# A minibinder for a Methanobrevibacter PIN domain-containing protein

The starting design is a helical minibinder of 94 residues, modelled against a PIN domain-containing protein from Methanobrevibacter. All structures and outcomes here are computed, and none rests on a binding measurement.

Target sequence: MIFLDTSYIIGLIIKNDRYCNISNDIKSNLKNEAKITNITVLIEVLNSLNKYNFHGDVGELVKYLLSCNIFHFLTFDDYQIAINLFKYYDGGINFSDCTILESMQKHGITRIASFDSDFDKIRGIQRIGGV

Starting binder sequence: DDDDDSDDTKALKRALAAYLARAMLGDSSERLPKLFDFFLEIVNDMSDDELVKLAVNALANNPDESLKKAAKKRGSPFAGSAEKYAKKFGLPLN

Predicted complex (target, then binder):
């Protein structure tokens, strides 16, 4: 099972994005693998659409994310753990990424589709982000 | 968005839309009716398999009584699919 990060999703939906070709290659390799994402990724993707002048169907995009095999709706306790991770990394990992780490840890996930090299700092995480 | 939906399917879709709206904005936001309409449109386009996935993922983290009641009303085929799905992905059933 692989976690789908914001940067991977942006590469799939924004044709002018620098990661578009890499995201589509990763998507082809993941067609039979179970997928997980979380509420943070949904919010970040929606927030990014204005920046990229997205012209696609927002409803289909939201449906795609909600249709992951696991969609983690973070609880209050999950956010508390994410805050503790944020403190532990002392500014090395942003808070949004700390919520992703909590989702991955809670569900036993070690692989992430992402172009954010900050995930390479984390022991036991394999980033799938362009080879 | 299909008039062929049973009353129990319509009720589940409305309960899921309400859950999604509250999950994003909280229970007391004055914007809930607009966000409810947005999510209802998305959920209306979902297949039964997609509805099972969403309901299981929603109930795994928050015991929403309205969603739980609506899911129960869908009957044994839906409940059996939800149980199988939850076991497959290690999700709790609430």
């Amino acid at each position: 099972m692989i976690f789908l990060d914001t940067s991977y999703i942006i590469g799939l939906i924004i044709k002018n994005d620098r990661y578009c070709n890499i995201s589509n290659d990763i998507k082809s390799n993941l067609k039979n693998e179970a997928k997980i994402t979380n509420i943070t990724v949904l919010i970040e993707v929606l927030n990014s659409l204005n920046k990229y002048n997205f012209h696609g169907d927002v409803g289909e995009l939201v449906k795609y994310l909600l249709s992951c095999n696991i969609f983690h709706f973070l609880t209050f306790d999950d956010y508390q753990i994410a805050i503790n991770l944020f403190k532990y990394y002392d500014g090395g990992i942003n808070f949004s990424d700390c919520t992703i780490l909590e989702s991955m840890q809670k569900h036993g996930i070690t692989r992430i589709a992402s172009f954010d090299s900050d995930f390479d700092k984390i022991r036991g995480i394999q980033r799938i982000g362009g080879v | 968005d299909d008039d062929d939906d049973s009353d129990d399917t319509k009720a589940l879709k409305r309960a899921l839309a309400a859950y999604l709206a509250r999950a994003m904005l909280g229970d007391s936001s004055e914007r809930l009716p607009k966000l409810f309409d947005f999510f209802l449109e998305i959920v209306n386009d979902m297949s039964d398999d997609e509805l099972v996935k969403l309901a299981v993922n929603a109930l795994a983290n928050n015991p929403d009584e309205s969603l739980k009641k609506a899911a129960k009303k869908r009957g044994s085929p839906f409940a059996g699919s939800a149980e199988k799905y939850a076991k497959k992905f290690g999700l709790p059933l609430n």

Binder residues Y19, L20 and A23 in helix 1, and L54, A58 and N61 in helix 3, gather around target F73. Binder F38, I42 and M46 cover the target helix bearing V62, K63 and L66, while binder D45 and E50 form salt bridges with K63. Binder N57, Y85, F89 and L91 meet the target stretch from N69 to F71.

Mutations always refer to the binder. Each variant is built on and compared with the parent, the best design up to that point.

## Y19S/L20N

With Y19S/L20N, the modelled complex seems far more loosely bound. In the parent, both helix 1 residues lie against target F73, and L20 also reaches target L66. The variant has no reliable docked position. Small polar side chains probably cover this hydrophobic patch poorly, though the two effects cannot be separated.

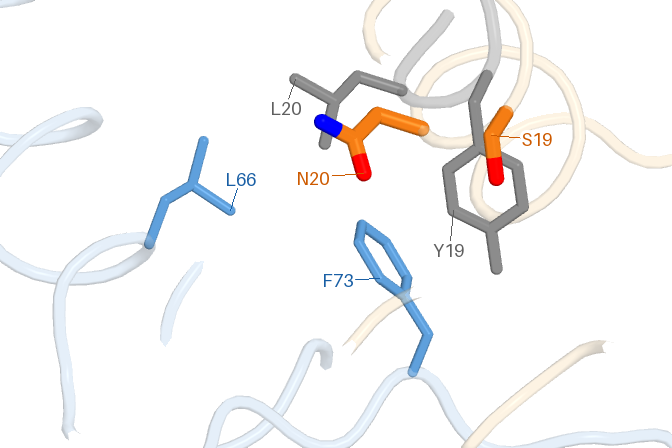
Y19S/L20N near target L66 and F73, with old side chains in gray, new ones in orange and target residues in blue. Here and below, any dashes link polar atoms that lie close in one sampled model; the description keeps to bonds found in a majority of the models.

## N57A

Owing to N57A, the complex is predicted to weaken. N57, in helix 3, hydrogen bonds to the backbone of target N69 and F71 and rests against I70 and F71. Alanine has no amide to pair with that backbone, which may explain why the variant cannot be placed with confidence.

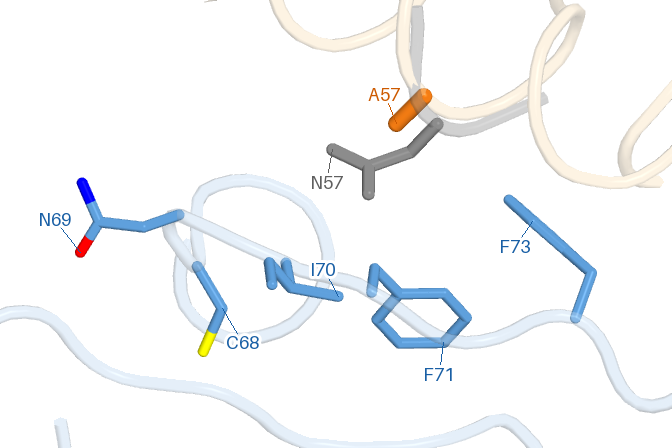
N57A overlaid on the parent's pose, with target C68, N69, I70, F71 and F73.

## M24L/I42K/L91R

For the M24L/I42K/L91R variant, we'd expect binding to be much weaker than the parent's. M24 in helix 1 only grazes target I39, I43 and L46. I42 in helix 2 sits on target G59, V62 and K63, and loop residue L91 covers target I70. No dependable pose emerges. Charges at two nonpolar contacts, one beside the target's own lysine, are a plausible cause, but no mutation is tested alone.

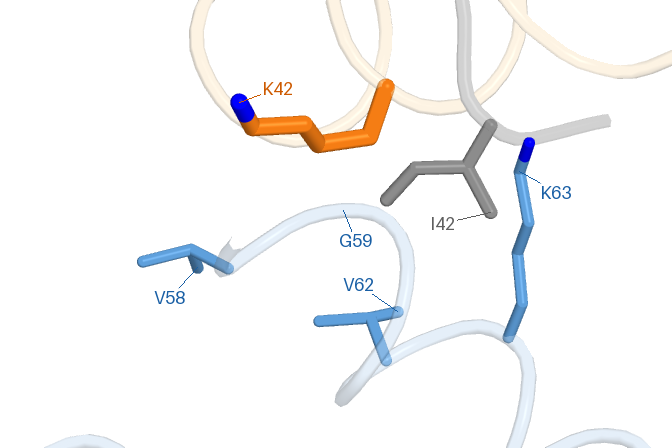
I42K beside target V58, G59, V62 and K63.

## F89Y

Swapped into the parent, F89Y boosts predicted binding. The helix 5 ring keeps its contacts with target M1, N69 and I70, and the tyrosine adds a hydrogen bond to N69. Elsewhere, binder M24 settles against target L42. Tyrosine likely suits this partly polar site because it adds a hydroxyl without giving up the ring. F89Y is carried forward.

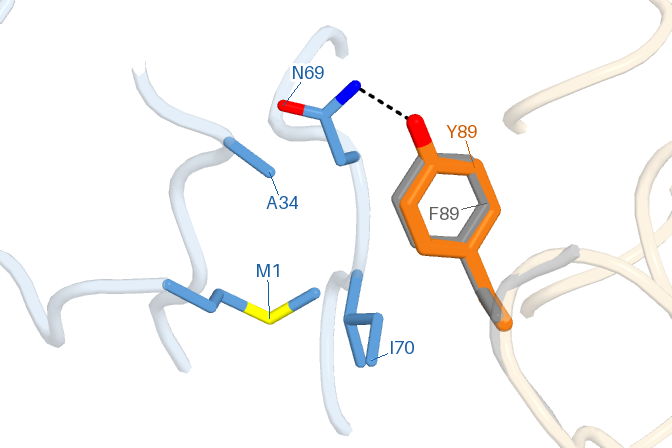
F89Y with target M1, A34, N69 and I70.

## L54N

The predicted consequence of L54N for complex formation is a large loss. L54, in helix 3, lies against target F73, and with asparagine there the binding mode becomes uncertain. This single mutation suggests that the position needs a hydrophobic side chain, since an amide is costly to bury against an aromatic ring.

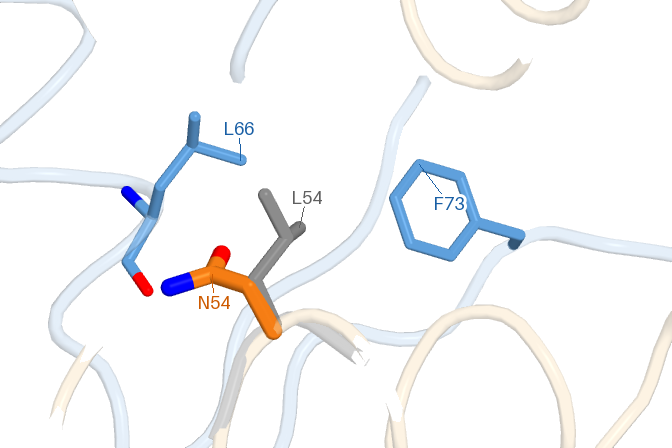
L54N next to target L66 and F73.

## D45Q

In the model, D45Q seems unfavorable to binding. D45, in helix 2, forms a salt bridge with target K63 and a backbone hydrogen bond with it, but also sits near the like charge of target E60. Glutamine keeps the hydrogen bond and removes both the attraction and the repulsion. These opposing changes do not by themselves explain the decline.

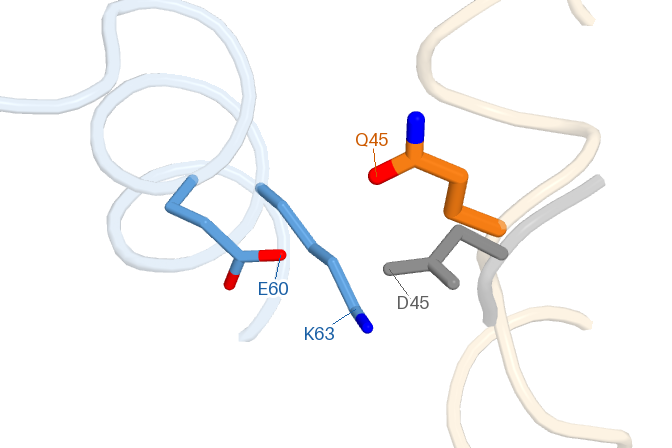
D45Q with target E60 and K63.

## M24F

With M24F, the predicted complex seems more loosely bound. Methionine touches target L42, whereas phenylalanine reaches target I43 and L46 as well. The wider contact does not account for the result. A rigid ring may simply fit here less comfortably than a flexible chain.

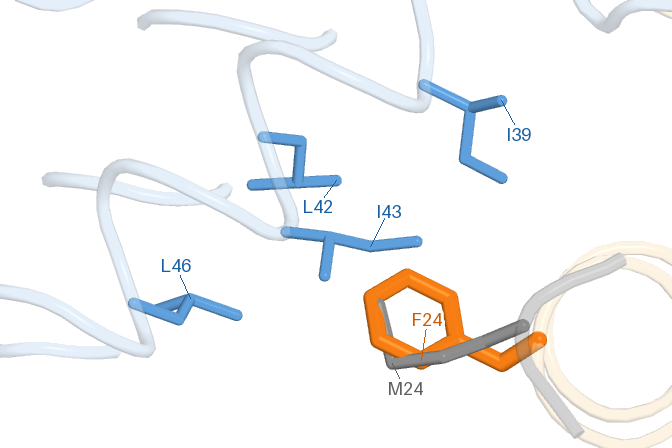
M24F facing target I39, L42, I43 and L46.

## I42M

Owing to I42M, the modelled complex weakens. Methionine keeps target V62 and K63 but trades G59 for L66. Other contacts disappear: binder M24 leaves target L42, binder M46 leaves target L66, and binder D45 loses its salt bridge. The longer, unbranched side chain appears to unsettle its neighbors.

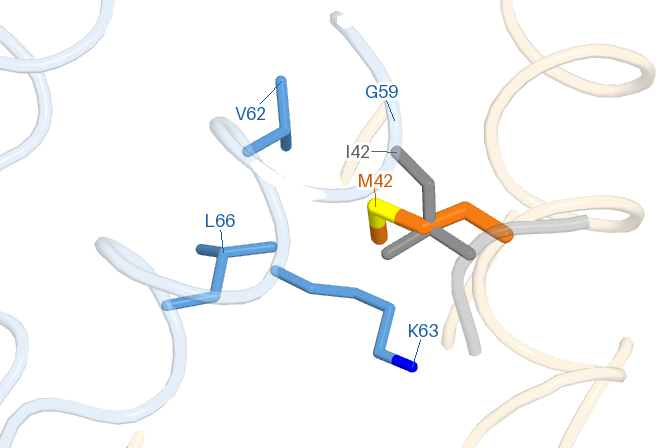
I42M against target G59, V62, K63 and L66.

## L20V

For the L20V variant, we'd expect binding to be stronger than the parent's. Valine stays on target F73 but no longer reaches L66. Binder F39 now meets target V62 and L66, and binder M24 meets target I43, although binder E50 loses its salt bridge to target K63. A smaller, still hydrophobic residue may let the surrounding helices seat better. L20V joins the parent.

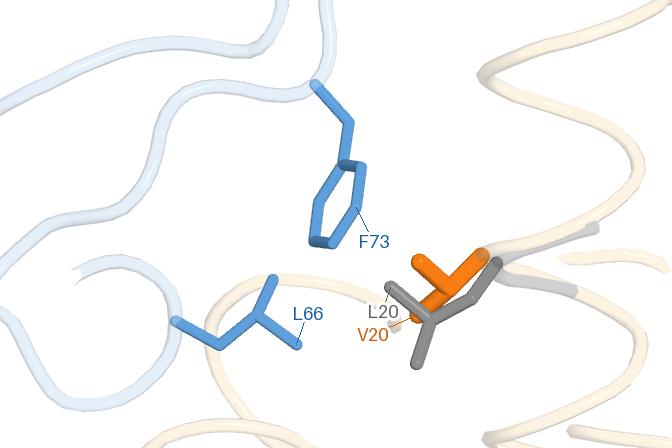
L20V near target L66 and F73.

## D45E/N57F/Y85Q

Introduced into the parent, D45E/N57F/Y85Q severely impairs predicted binding. In the parent, D45 pairs with target K63, N57 bonds to the backbone of target N69 and F71, and Y85 in helix 5 lies against N69 and bonds to its backbone. The variant finds no convincing placement. Phenylalanine cannot make the hydrogen bonds of N57, a suspect consistent with N57A, but the other mutations may contribute.

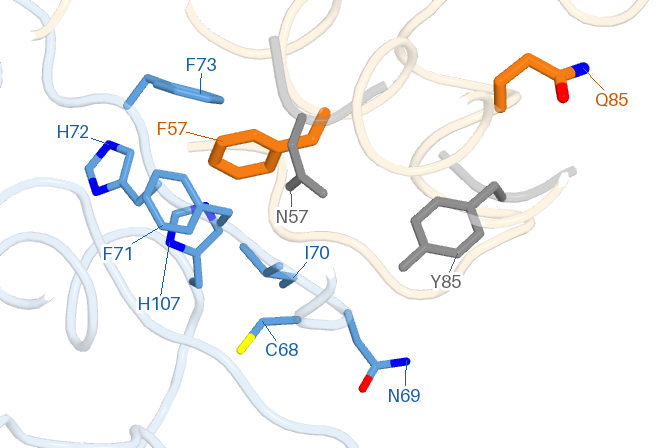
N57F and Y85Q overlaid on the parent's pose, with target C68 to F73 and H107.

## I42V/Y85H

For complex formation, I42V/Y85H brings a predicted gain. Valine retains target V62 and K63 while releasing G59. Histidine, like the tyrosine before it, rests on target N69 and bonds to its backbone. Binder V20 gains target L66, binder E50 and K53 gain target S67, and binder N57 loses its bond to the N69 backbone. Smaller side chains of similar character may allow a closer fit, though neither mutation can be credited alone. Both are kept.

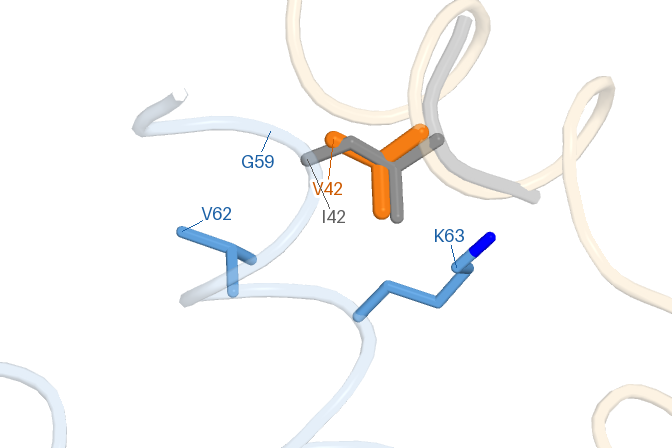
I42V with target G59, V62 and K63.

## V42I/L54E/A58V

It seems from the prediction that V42I/L54E/A58V is highly unfavorable to binding. In the parent, V42 contacts target V62 and K63, L54 spans target L66 and F73, and A58 just brushes F73. The variant's pose is unresolved. Earlier parents accommodate isoleucine at 42, so suspicion falls on a glutamate in the hydrophobic patch, echoing L54N, or on crowding by valine at 58.

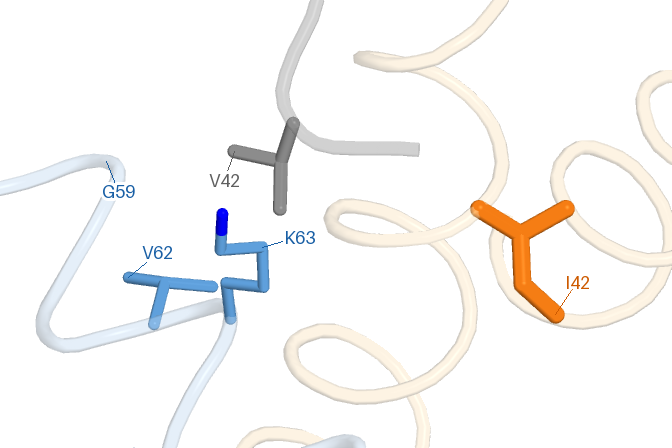
V42I overlaid on the parent's pose, with target G59, V62 and K63.

## E30P/N61A/N62R

With E30P/N61A/N62R, the computed complex seems more tightly bound. Loop position 30 has no lasting target contact before or after, and alanine at 61 preserves the contact with target F73. In the loop after helix 3, N62 only skims target T75, whereas arginine hydrogen bonds to the backbone of target L74. Binder K53 loses target S67. Arginine's reach is a plausible source of the gain, but proline could also stiffen its loop, and neither is isolated. All three are carried forward.

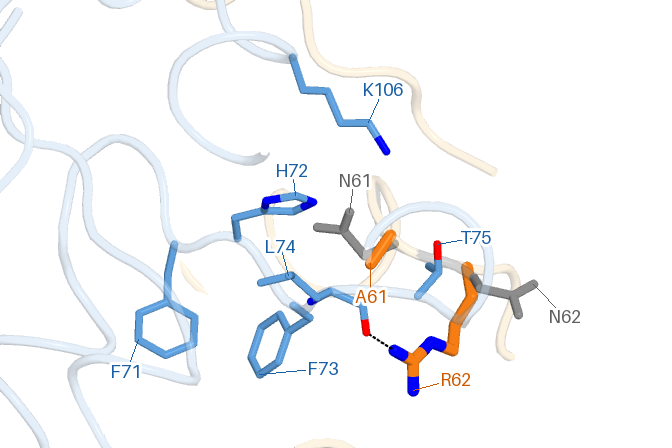
N61A and N62R beside target F71 to T75 and K106.

## N44D/D45S

With N44D/D45S in place, the complex is predicted to hold about as well as before. Position 44 in helix 2 stays clear of the target. Serine at 45 gives up the salt bridge to target K63, escapes the repulsion from E60 and makes a backbone hydrogen bond with K63. Binder N57 loses a bond to the backbone of target C68. The changes may roughly cancel, and the parent is retained.

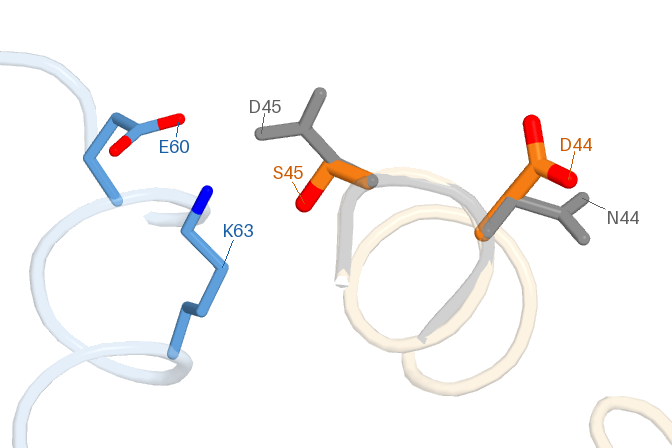
N44D/D45S with target E60 and K63.

## R31E

For the R31E variant, we'd expect binding on par with the parent's. Neither side chain at this helix 2 position engages the target steadily, which probably explains why reversing the charge matters so little. It is not adopted.

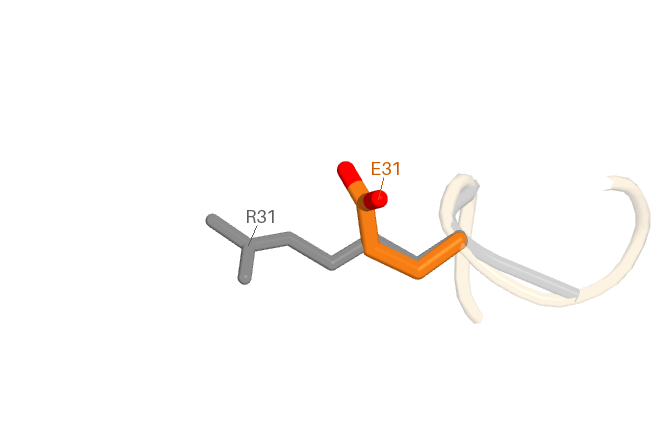
R31E, with no target residue close enough to be drawn.

## D45E

Swapped into the parent, D45E leaves predicted binding essentially unaltered. Glutamate keeps the charge, yet both the salt bridge with target K63 and the close approach to E60 vanish, replaced by a backbone hydrogen bond with K63. The salt bridge thus looks dispensable in this parent, and its loss is unlikely to explain D45Q fully. Aspartate stays.

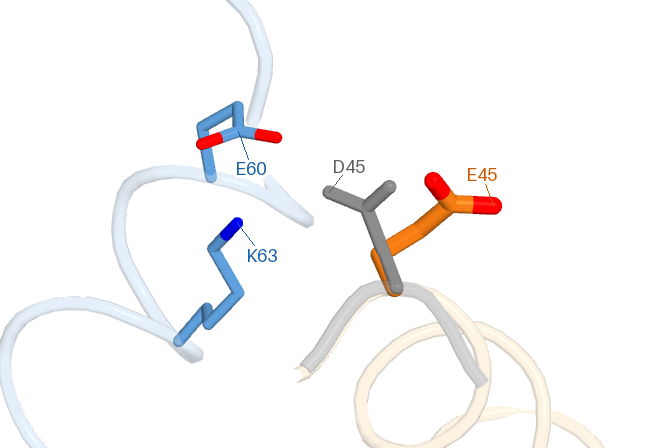
D45E near target E60 and K63.

## D45E/G80K

D45E/G80K makes no appreciable difference to predicted complex formation. Glutamate again exchanges the charged contacts with target E60 and K63 for a backbone hydrogen bond with K63. Position 80 in helix 5 has no persistent target contact as glycine or lysine. Since D45E alone is neutral, G80K appears to add little, and neither is kept.

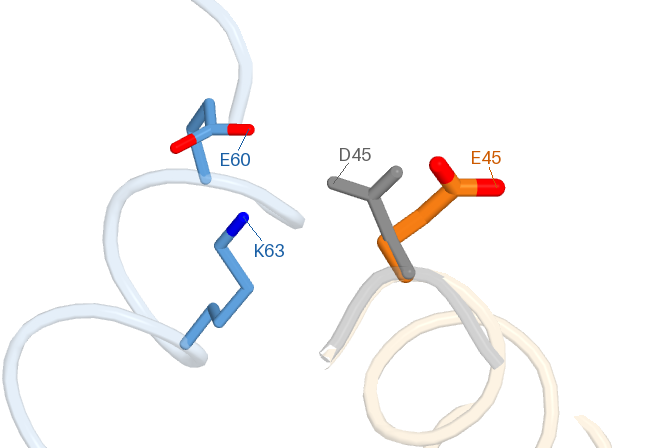
D45E in the D45E/G80K variant, with target E60 and K63.

## The resulting design

The best design overall carries L20V/E30P/I42V/N61A/N62R/Y85H/F89Y. It is predicted to bind far better than the starting design, and its interface is modelled with confidence.

Final binder sequence: DDDDDSDDTKALKRALAAYVARAMLGDSSPRLPKLFDFFLEVVNDMSDDELVKLAVNALAARPDESLKKAAKKRGSPFAGSAEKHAKKYGLPLN

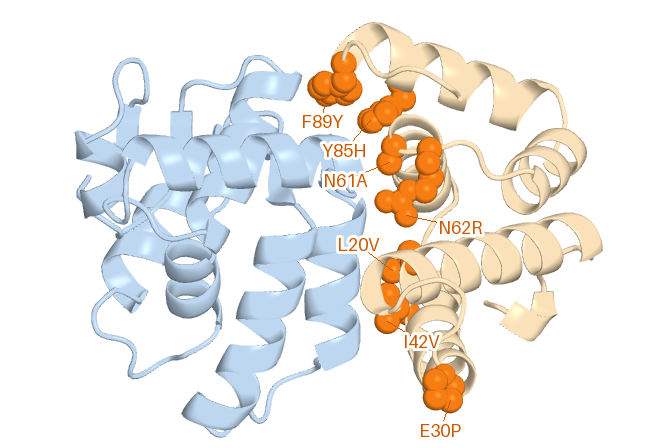
The final complex, with the target in pale blue, the binder in pale orange and side chains that differ from the start as orange spheres.

## What the target wants from a binder

The predictions favor hydrophobic cover for target L66 and F73, supplied by binder Y19, V20, A23, L54 and A61, with F38, F39, V42 and M46 continuing along the target helix. Bigger is not necessarily better. Valine is preferred to leucine at binder position 20, methionine to phenylalanine at 24, and a compact, branched residue at 42.

Along target C68 to L74, the predictions favor hydrogen bonding side chains: asparagine at binder position 57 and tyrosine at 89. Histidine at 85 and arginine at 62 also bond to the target backbone, though each arrives with other mutations.

Binder position 45 accepts aspartate, glutamate or, alongside N44D, serine, while glutamine fares worse in an earlier parent. Positions 31 and 80 show little effect from the charges tried. The predictions argue most against polar or charged side chains in the hydrophobic patch, especially at 54, and against removing the amide at 57.